Nanobody substitutions against an Acidobacteriota polynucleotide kinase

This site on polynucleotide kinase from Acidobacteriota mixes exposed arginines with prolines, short side chains and a few aspartates, spread over helices, strands and loops. A binder has to cover the nonpolar surface while compensating for the water it displaces from the charged groups. The binder here is a 116-residue nanobody. All structures and binding effects are computed, not measured.

Target sequence: MRVNLDNPSRPLVCVDLNGVLDAYTGWKDPDHWDPPRPGARAFLEALHAQGFDIVVFTTRHPAGVRRWLREHNFHDLVTAVTRRKPPAHVFIDDRAICFQGDFDQALKQVIGFKAHWEP

Starting nanobody: EVQLVESGGGQVETGGSLRLSCQASGSLDDLWNVAWFRQRPGKEREFVATIDFEDDSRTYGSSVKGRFTISRDNAKSTVYLQMNSLKPEDTAVYYCYALSSTGLSWGQGTQVTVSS

Computed backbone of the complex, before any changes:
């Protein structure tokens, strides 16, 4: 898979690390890192095939995230790692609401929210 | 919108050195991250080096670690890639990019050719 460097206007997809790319089981300690979620690499490869650049948007320390990406052979698929929110085509986050223009609906989703990895 | 201009590419013999420059259109204080990638003809791009301004950490690709050094000069709004002990395998077009509040910006690339 390859990033097309001849297309400078490639849209960004921001992907969270914990709960999306990794098999997150909840916070343990600052030195704990979970393995990759099954299918994560194939998903990132598919995003590249569709013409997206990938940014890992995370609260974790960038150097540690880049080490994790290299250890699991993701480094060639990820353009950047950041703790700040860039403009992007879409965000993939395990703790997010897809706002549909209806605040009453959004409020219900917030009140009942549970991440997929939570019991 | 950040604009980036790479320079410093050229032809050099095996074992030689080059310094690439990536000059940004604005202050480096407005950037979150600057990195270098390279691409050989017909190959996928390869990560070379990055400097993360959020924590001032620097990370290198395994094929260049120990030989290449990324650095910055805030006064000149420029990030450098010092390339030492060059090998023919380092022949590629080198691109810099920057991430900021306006998104990801790429430079036009600069050619590095290392002869045997």
């Amino acid at each position: 898979m390859r990033v097309n460097l001849d297309n400078p206007s490639r849209p960004l997809v921001c992907v969270d690390l914990n709960g999306v790319l990794d098999a997150y089981t909840g916070w343990k300690d600052p030195d704990h890192w979970d393995p990759p979620r099954p299918g994560a690499r194939a998903f990132l490869e598919a995003l590249h095939a569709q013409g997206f650049d990938i940014v890992v948007f995370t609260t974790r320390h960038p150097a540690g995230v880049r080490r994790w990406l290299r250890e699991h052979n993701f480094h060639d698929l990820v353009t950047a790692v950041t703790r700040r929110k860039p403009p992007a085509h879409v965000f993939i986050d395990d703790r997010a609401i897809c706002f549909q223009g209806d605040f009453d609906q959004a409020l219900k989703q917030v009140i009942g929210f549970k991440a997929h990895w939570e019991p | 919108e950040v604009q980036l201009v790479e320079s410093g590419g050229g032809q050099v013999e095996t074992g030689g050195s080059l310094r690439l420059s990536c000059q940004a259109s604005g202050s480096l204080d407005d950037l979150w991250n600057v990195a270098w990638f390279r691409q050989r003809p017909g190959k996928e791009r390869e990560f070379v080096a990055t400097i993360d301004f959020e924590d001032d950490s620097r990370t290198y690709g395994s094929s260049v670690k120990g030989r290449f050094t990324i650095s910055r000069d805030n006064a000149k709004s420029t990030v450098y890639l010092q390339m030492n002990s060059l090998k023919p395998e380092d022949t590629a077009v080198y691109y810099c990019y920057a991430l900021s509040s306006t998104g990801l910006s790429w430079g036009q690339g600069t050619q590095v050719t290392v002869s045997s």

Numbering is sequential along each chain and follows no antibody scheme. At the start, W32 in CDR1 lies against target R84, K85 and P86. CDR2 meets target P62, A63, R66 and R83, while CDR3 reaches target L12, D53, T79, A80 and T82. The framework adds contacts with target L5 and T79. Each trial makes substitutions in the reference, the best nanobody so far, and is compared with it.

1. The variant with T to W at position 50 and D to Q at position 55 is built from the starting design. Toward the target, it is predicted to be the far weaker binder. In the reference, binder T50 rests against target R66, and binder D55 grazes target P62 and A63. The variant cannot be placed reliably. An indole may be too large for the space threonine occupies, but the trial does not separate the substitutions.

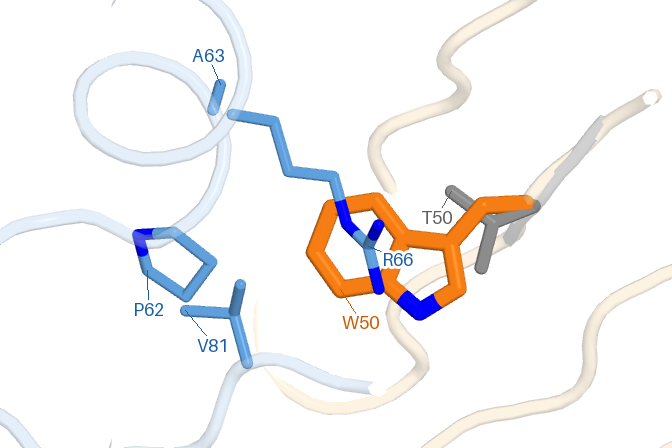
T to W at position 50, with the variant overlaid on the reference pose, showing the old side chain in gray, the new one in orange and target P62, A63, R66 and V81 in blue. Throughout, dashed lines are the polar contacts of just the one model drawn; the discussion ignores those that don't recur across predictions.

2. For D to F at position 55, predicted binding to the target is higher. Where the aspartate only skims the surface, the phenylalanine packs against target H61, P62 and R83, whose rings and flat guanidinium group plausibly suit an aromatic partner. Binder N33 gains a hydrogen bond to the target V81 backbone, and binder F37 and E46 meet target D76, although binder D52 loses its salt bridge with target R66. This variant becomes the reference.

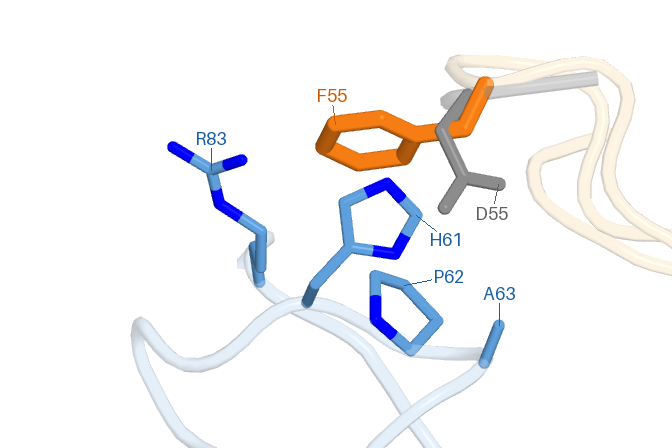
D to F at position 55, with target H61, P62, A63 and R83.

3. T to E at position 59 with S to L at position 100 is computed to be favorable. Binder T59 touches target R66, whereas the longer glutamate lies along target A63, R66 and R67 and forms salt bridges with R67 and R70. Position 100 stays at the fringe, near target P86, and binder R45 gains a hydrogen bond to the target D76 backbone. Charge pairing is a plausible explanation, though neither substitution is tested alone. Both are carried forward.

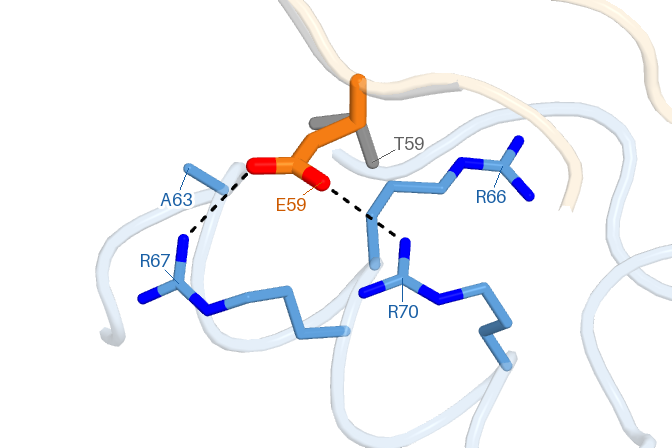
T to E at position 59, with target A63, R66, R67 and R70.

4. The variant with W to Q at position 32 and Y to M at position 97 is predicted to be a far weaker binder than the reference. The tryptophan covers target R84, K85 and P86; glutamine keeps only R84 of these and hydrogen-bonds to target T82. Methionine, like tyrosine, rests on target T79. The pose shifts, and binder R45 loses its hydrogen bonds to target D76 and T79. Removing the broad indole may loosen the interface, but the methionine could also contribute.

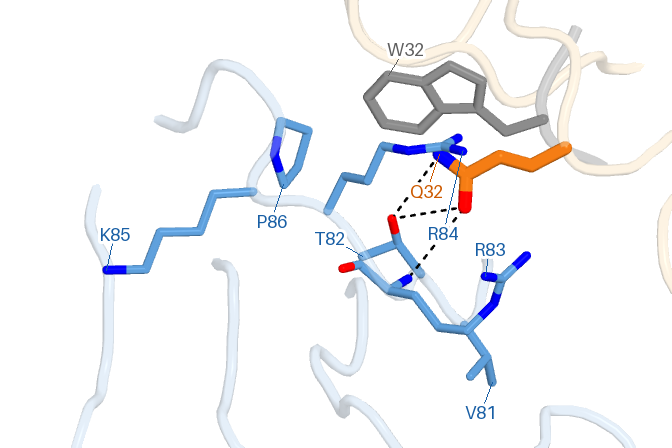
W to Q at position 32, with target V81 through P86.

5. For E to D at position 54, modelled binding is about steady. The shorter acid trades a salt bridge with target R83 for one with target R84, and binder R45 loses its bond to the target D76 backbone. The neighboring arginines seem to offer a partner at either side-chain length. The reference keeps E54.

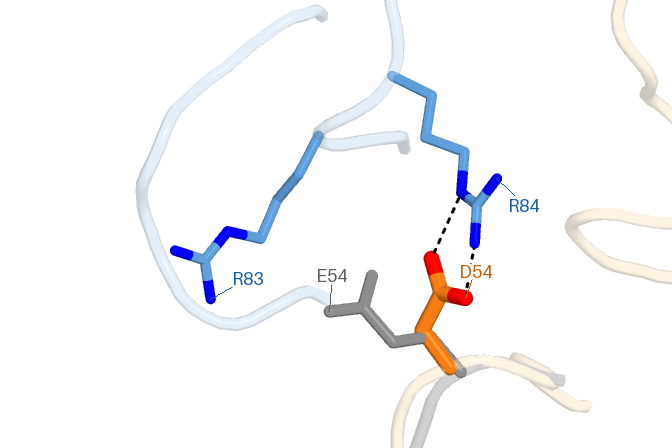
E to D at position 54, with target R83 and R84.

6. F to S at position 55 is predicted to be unfavorable. Serine still touches target H61 but loses P62 and R83, consistent with the ring providing useful packing. Nearby, binder E59 no longer lies against target R67, and the backbone of binder Y60 loses a hydrogen bond to target R70.

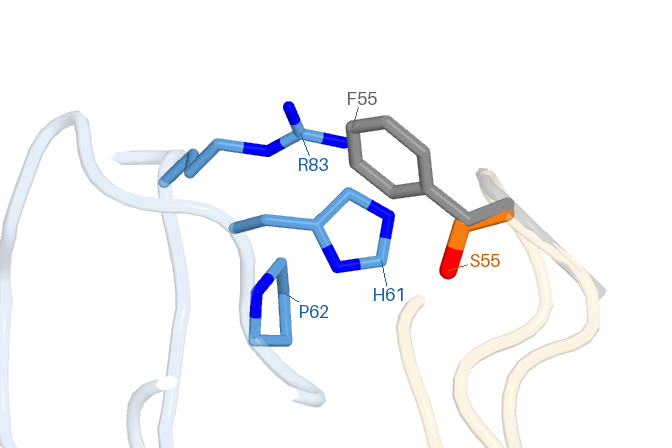
F to S at position 55, with target H61, P62 and R83.

7. The variant with E to D at position 54 and S to D at position 57 is built from the reference. It is expected to be much the weaker binder. Binder D54 again pairs with target R84, and position 57 only brushes target H61 and A63 before and after. Binder N33 and R45 lose their hydrogen bonds to the target backbone. Since D54 alone changes little, the aspartate at 57 is the likely cause, at least in this combination, perhaps because it adds unpaired charge to an already acidic loop.

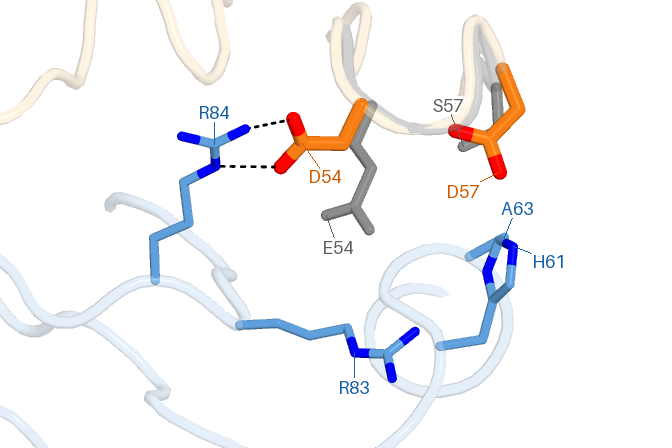
E to D at position 54 and S to D at position 57, with target H61, A63, R83 and R84.

8. For L to I at position 104, computed binding is lower. Isoleucine keeps the contacts with target L12 and T79 but loses target D53. Binder F37 and R45 also lose contacts with target D76, and R45 comes near the like charge of target R10. These side chains are isomers, so the cost probably comes from shape, with isoleucine branching closer to the backbone.

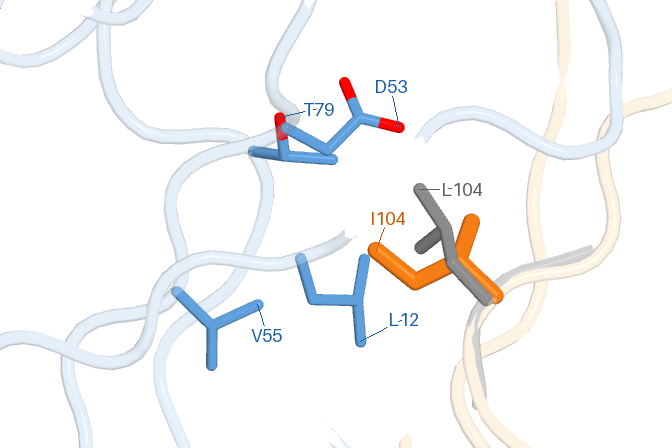
L to I at position 104, with target L12, D53, V55 and T79.

9. F to E at position 55 with E to T at position 59 is modelled as strongly unfavorable. The new glutamate touches target H61 and P62 and hydrogen-bonds to the A63 backbone, but the packing against target R83 is gone. Threonine retains only target R66 and cannot form the salt bridges with R67 and R70. Both losses probably matter.

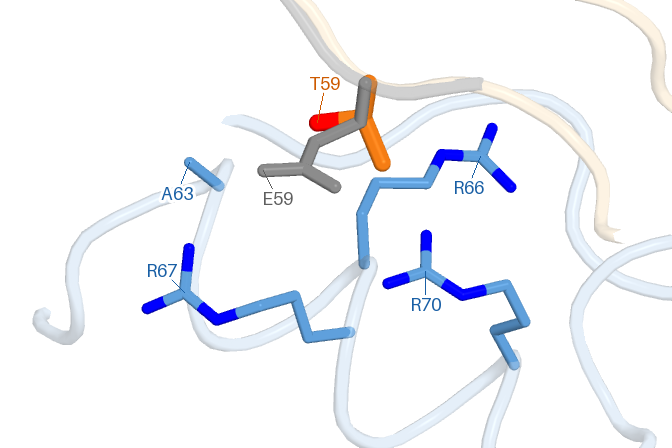
E to T at position 59, with target A63, R66, R67 and R70.

10. The variant with G to V at position 103 and L to P at position 104 is predicted to be the far weaker binder. Position 103 remains marginal to the interface, while proline holds target L12 but gives up D53 and T79. Binder L99 and W106 gain contacts with target V55 and D53 respectively, but binder R45 loses its hydrogen bonds to target D76 and T79. Both substitutions restrict the backbone and may distort CDR3.

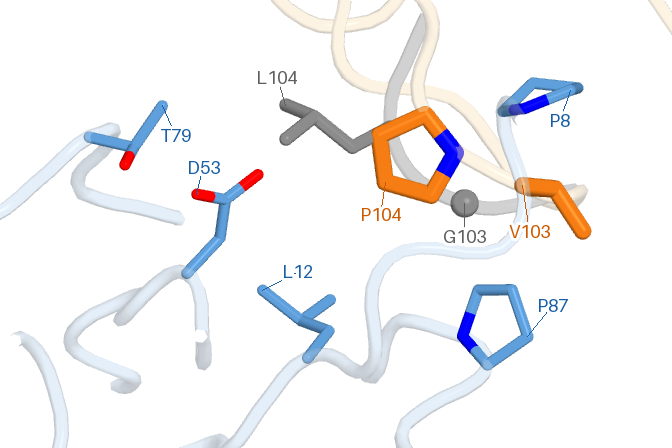
G to V at position 103 and L to P at position 104, with target P8, L12, D53, T79 and P87.

11. For F to N at position 55 with G to M at position 103, predicted binding is far lower. A small amide replaces the ring that covers target H61, P62 and R83, and a long side chain replaces a glycine that skims target L12 and P87. No dependable pose emerges, so lost packing and crowding in CDR3 are only possibilities.

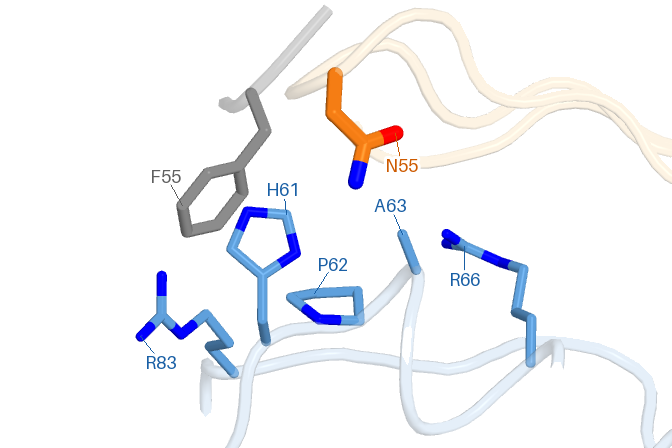
F to N at position 55, with target H61, P62, A63, R66 and R83.

12. S to Q at position 57 with E to Y at position 59 is computed to be strongly unfavorable. Tyrosine removes the charge that pairs with target R67 and R70, while glutamine adds bulk where serine has only a glancing contact with target H61 and A63. The variant's placement is uncertain, so its contacts cannot show how the cost is shared.

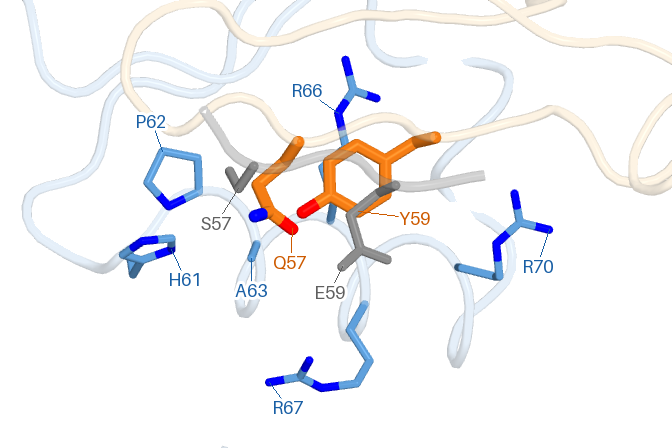
S to Q at position 57 and E to Y at position 59, with target H61, P62, A63, R66, R67 and R70.

13. The variant with W to D at position 32 and E to Y at position 59 is built from the reference. Toward the target, it is predicted to be far weaker, and it has no reliable pose. It gives up both the indole on target R84, K85 and P86 and the acid facing target R67 and R70. An aspartate might seem suited to that basic loop, but it offers little of tryptophan's packing surface.

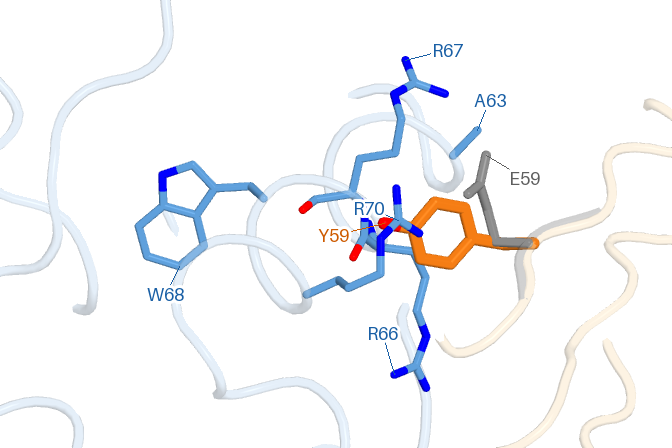
E to Y at position 59, overlaid on the reference pose, with target A63, R66, R67, W68 and R70.

14. For T to R at position 102, modelled binding is lower. Either side chain only grazes target P87, so the local contacts do not explain the result. Elsewhere, binder W106 gains a hydrogen bond to target D53, while binder R45 loses its bond to target D76 and approaches target R10. Extra positive charge may be unwelcome near this basic surface.

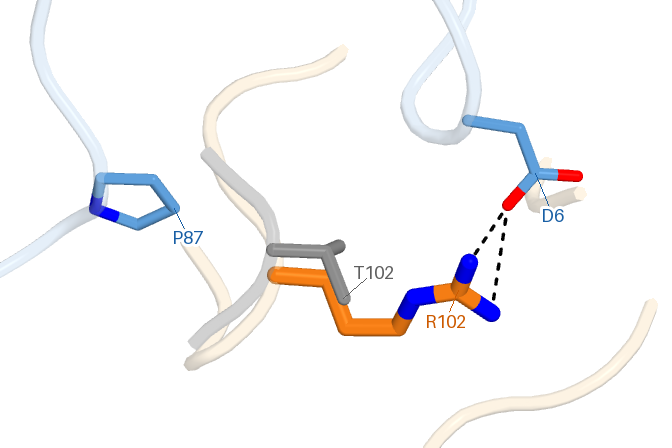
T to R at position 102, with target D6 and P87.

15. N to Q at position 33 with E to Y at position 54 is predicted to be strongly unfavorable. In the reference, binder N33 hydrogen-bonds to the target V81 backbone and binder E54 pairs with target R83. The variant cannot be positioned with confidence. A longer amide may miss the backbone, and tyrosine cannot form a salt bridge, but neither effect is isolated.

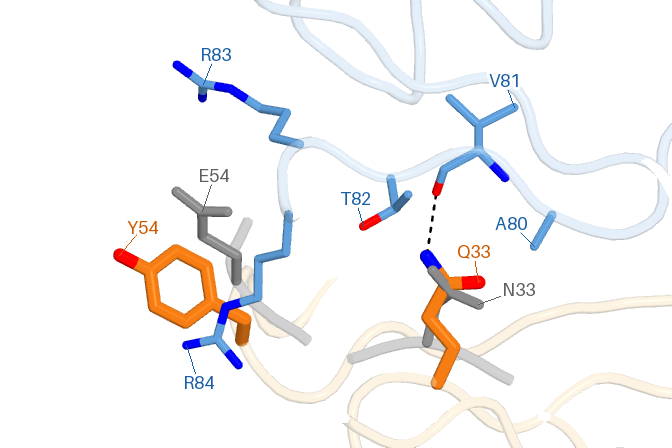
N to Q at position 33 and E to Y at position 54, with target A80 through R84.

16. The variant with F to L at position 55 is computed to be a far weaker binder than the reference. Leucine touches target H61, P62 and R83, just as phenylalanine does. This suggests that the flat aromatic face matters more than hydrophobicity alone, although the contacts do not explain why leucine costs more than serine does in trial 6.

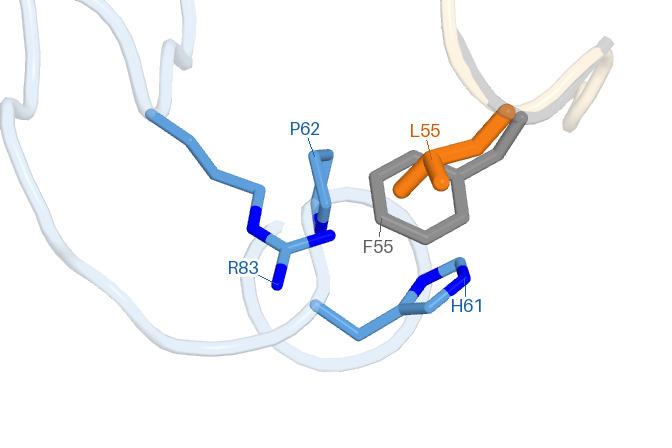
F to L at position 55, with target H61, P62 and R83.

17. For E to Y at position 59 alone, predicted binding is lower. Tyrosine lies along target R66, R67 and R70 and hydrogen-bonds to R70, which apparently does not make up for the lost salt bridges. Binder F37 and R45 also lose contacts with target D76. The drop is smaller than in trials 12 and 13, suggesting that the substitutions at 57 and 32 add costs of their own there.

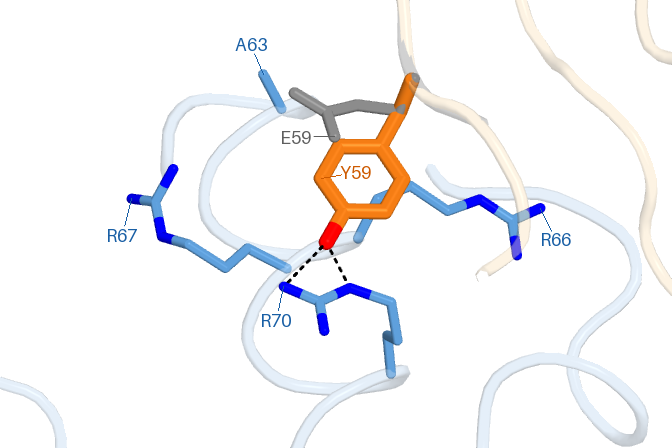
E to Y at position 59, with target A63, R66, R67 and R70.

18. D to W at position 52 with Y to L at position 97 is modelled as strongly unfavorable. In the reference, binder D52 sits against target P62 and binder Y97 against target T79. The variant has no trustworthy pose to compare. Tryptophan may crowd CDR2, but an effect of the leucine cannot be excluded.

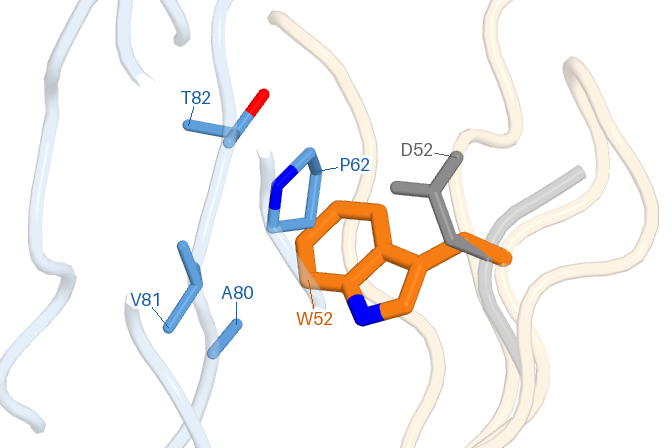
D to W at position 52, overlaid on the reference pose, with target P62, A80, V81 and T82.

19. The variant with Y to N at position 97 and T to G at position 102 is built from the reference. Toward the target, it is predicted to be the stronger binder. Asparagine makes less contact with target T79 than tyrosine does, and position 102 still only brushes target P87. Binder W106 gains a hydrogen bond to target D53, but that bond also appears in trials 10 and 14, so the contacts do not fully explain the gain. Smaller side chains may let CDR3 settle more easily. Both substitutions are kept, and neither can be credited alone.

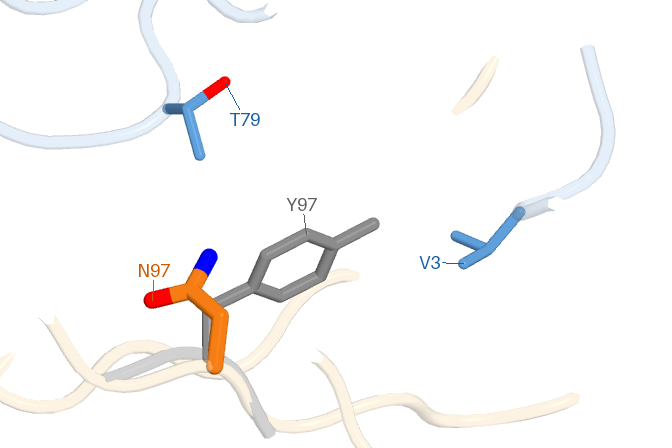
Y to N at position 97, with target V3 and T79.

The best design overall is the variant from trial 19, which has a confidently modelled interface and is predicted to bind far better than the start. It carries D to F at position 55, T to E at position 59, Y to N at position 97, S to L at position 100 and T to G at position 102.

Final nanobody: EVQLVESGGGQVETGGSLRLSCQASGSLDDLWNVAWFRQRPGKEREFVATIDFEFDSREYGSSVKGRFTISRDNAKSTVYLQMNSLKPEDTAVYYCNALLSGGLSWGQGTQVTVSS

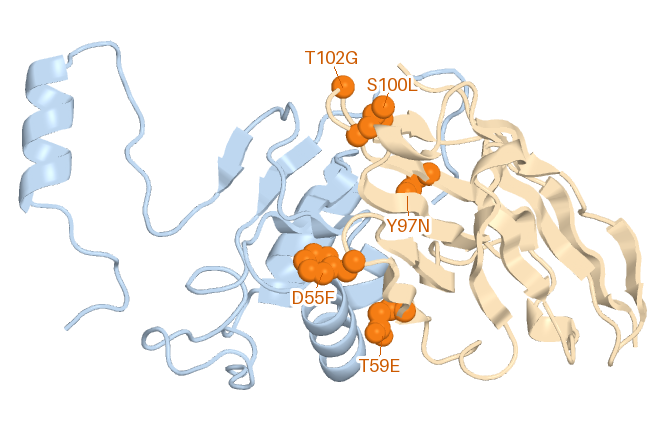
The whole final complex, with the target in pale blue, the binder in pale orange and the side chains that differ from the start as orange spheres.

Against this target, the predictions favor closely fitted nonpolar side chains together with acids that reach an arginine. The clearest preferences are phenylalanine at binder position 55, against target H61, P62 and R83; glutamate at 59, paired with target R67 and R70; and leucine at 104, against target L12, D53 and T79. Either acid serves at binder position 54. With less certainty, because the evidence comes from paired substitutions, the predictions also favor tryptophan at 32 over target R84 to P86, asparagine at 33 facing the target V81 backbone, compact residues at 50, 52, 57 and 103, and asparagine at 97 together with glycine at 102.

The predictions argue against leucine or small polar residues at binder position 55, tyrosine at 59, arginine at 102, isoleucine at 104 and probably proline there too. Although the site is basic, they give no support to adding an acid that lacks a positive partner, as at binder position 57.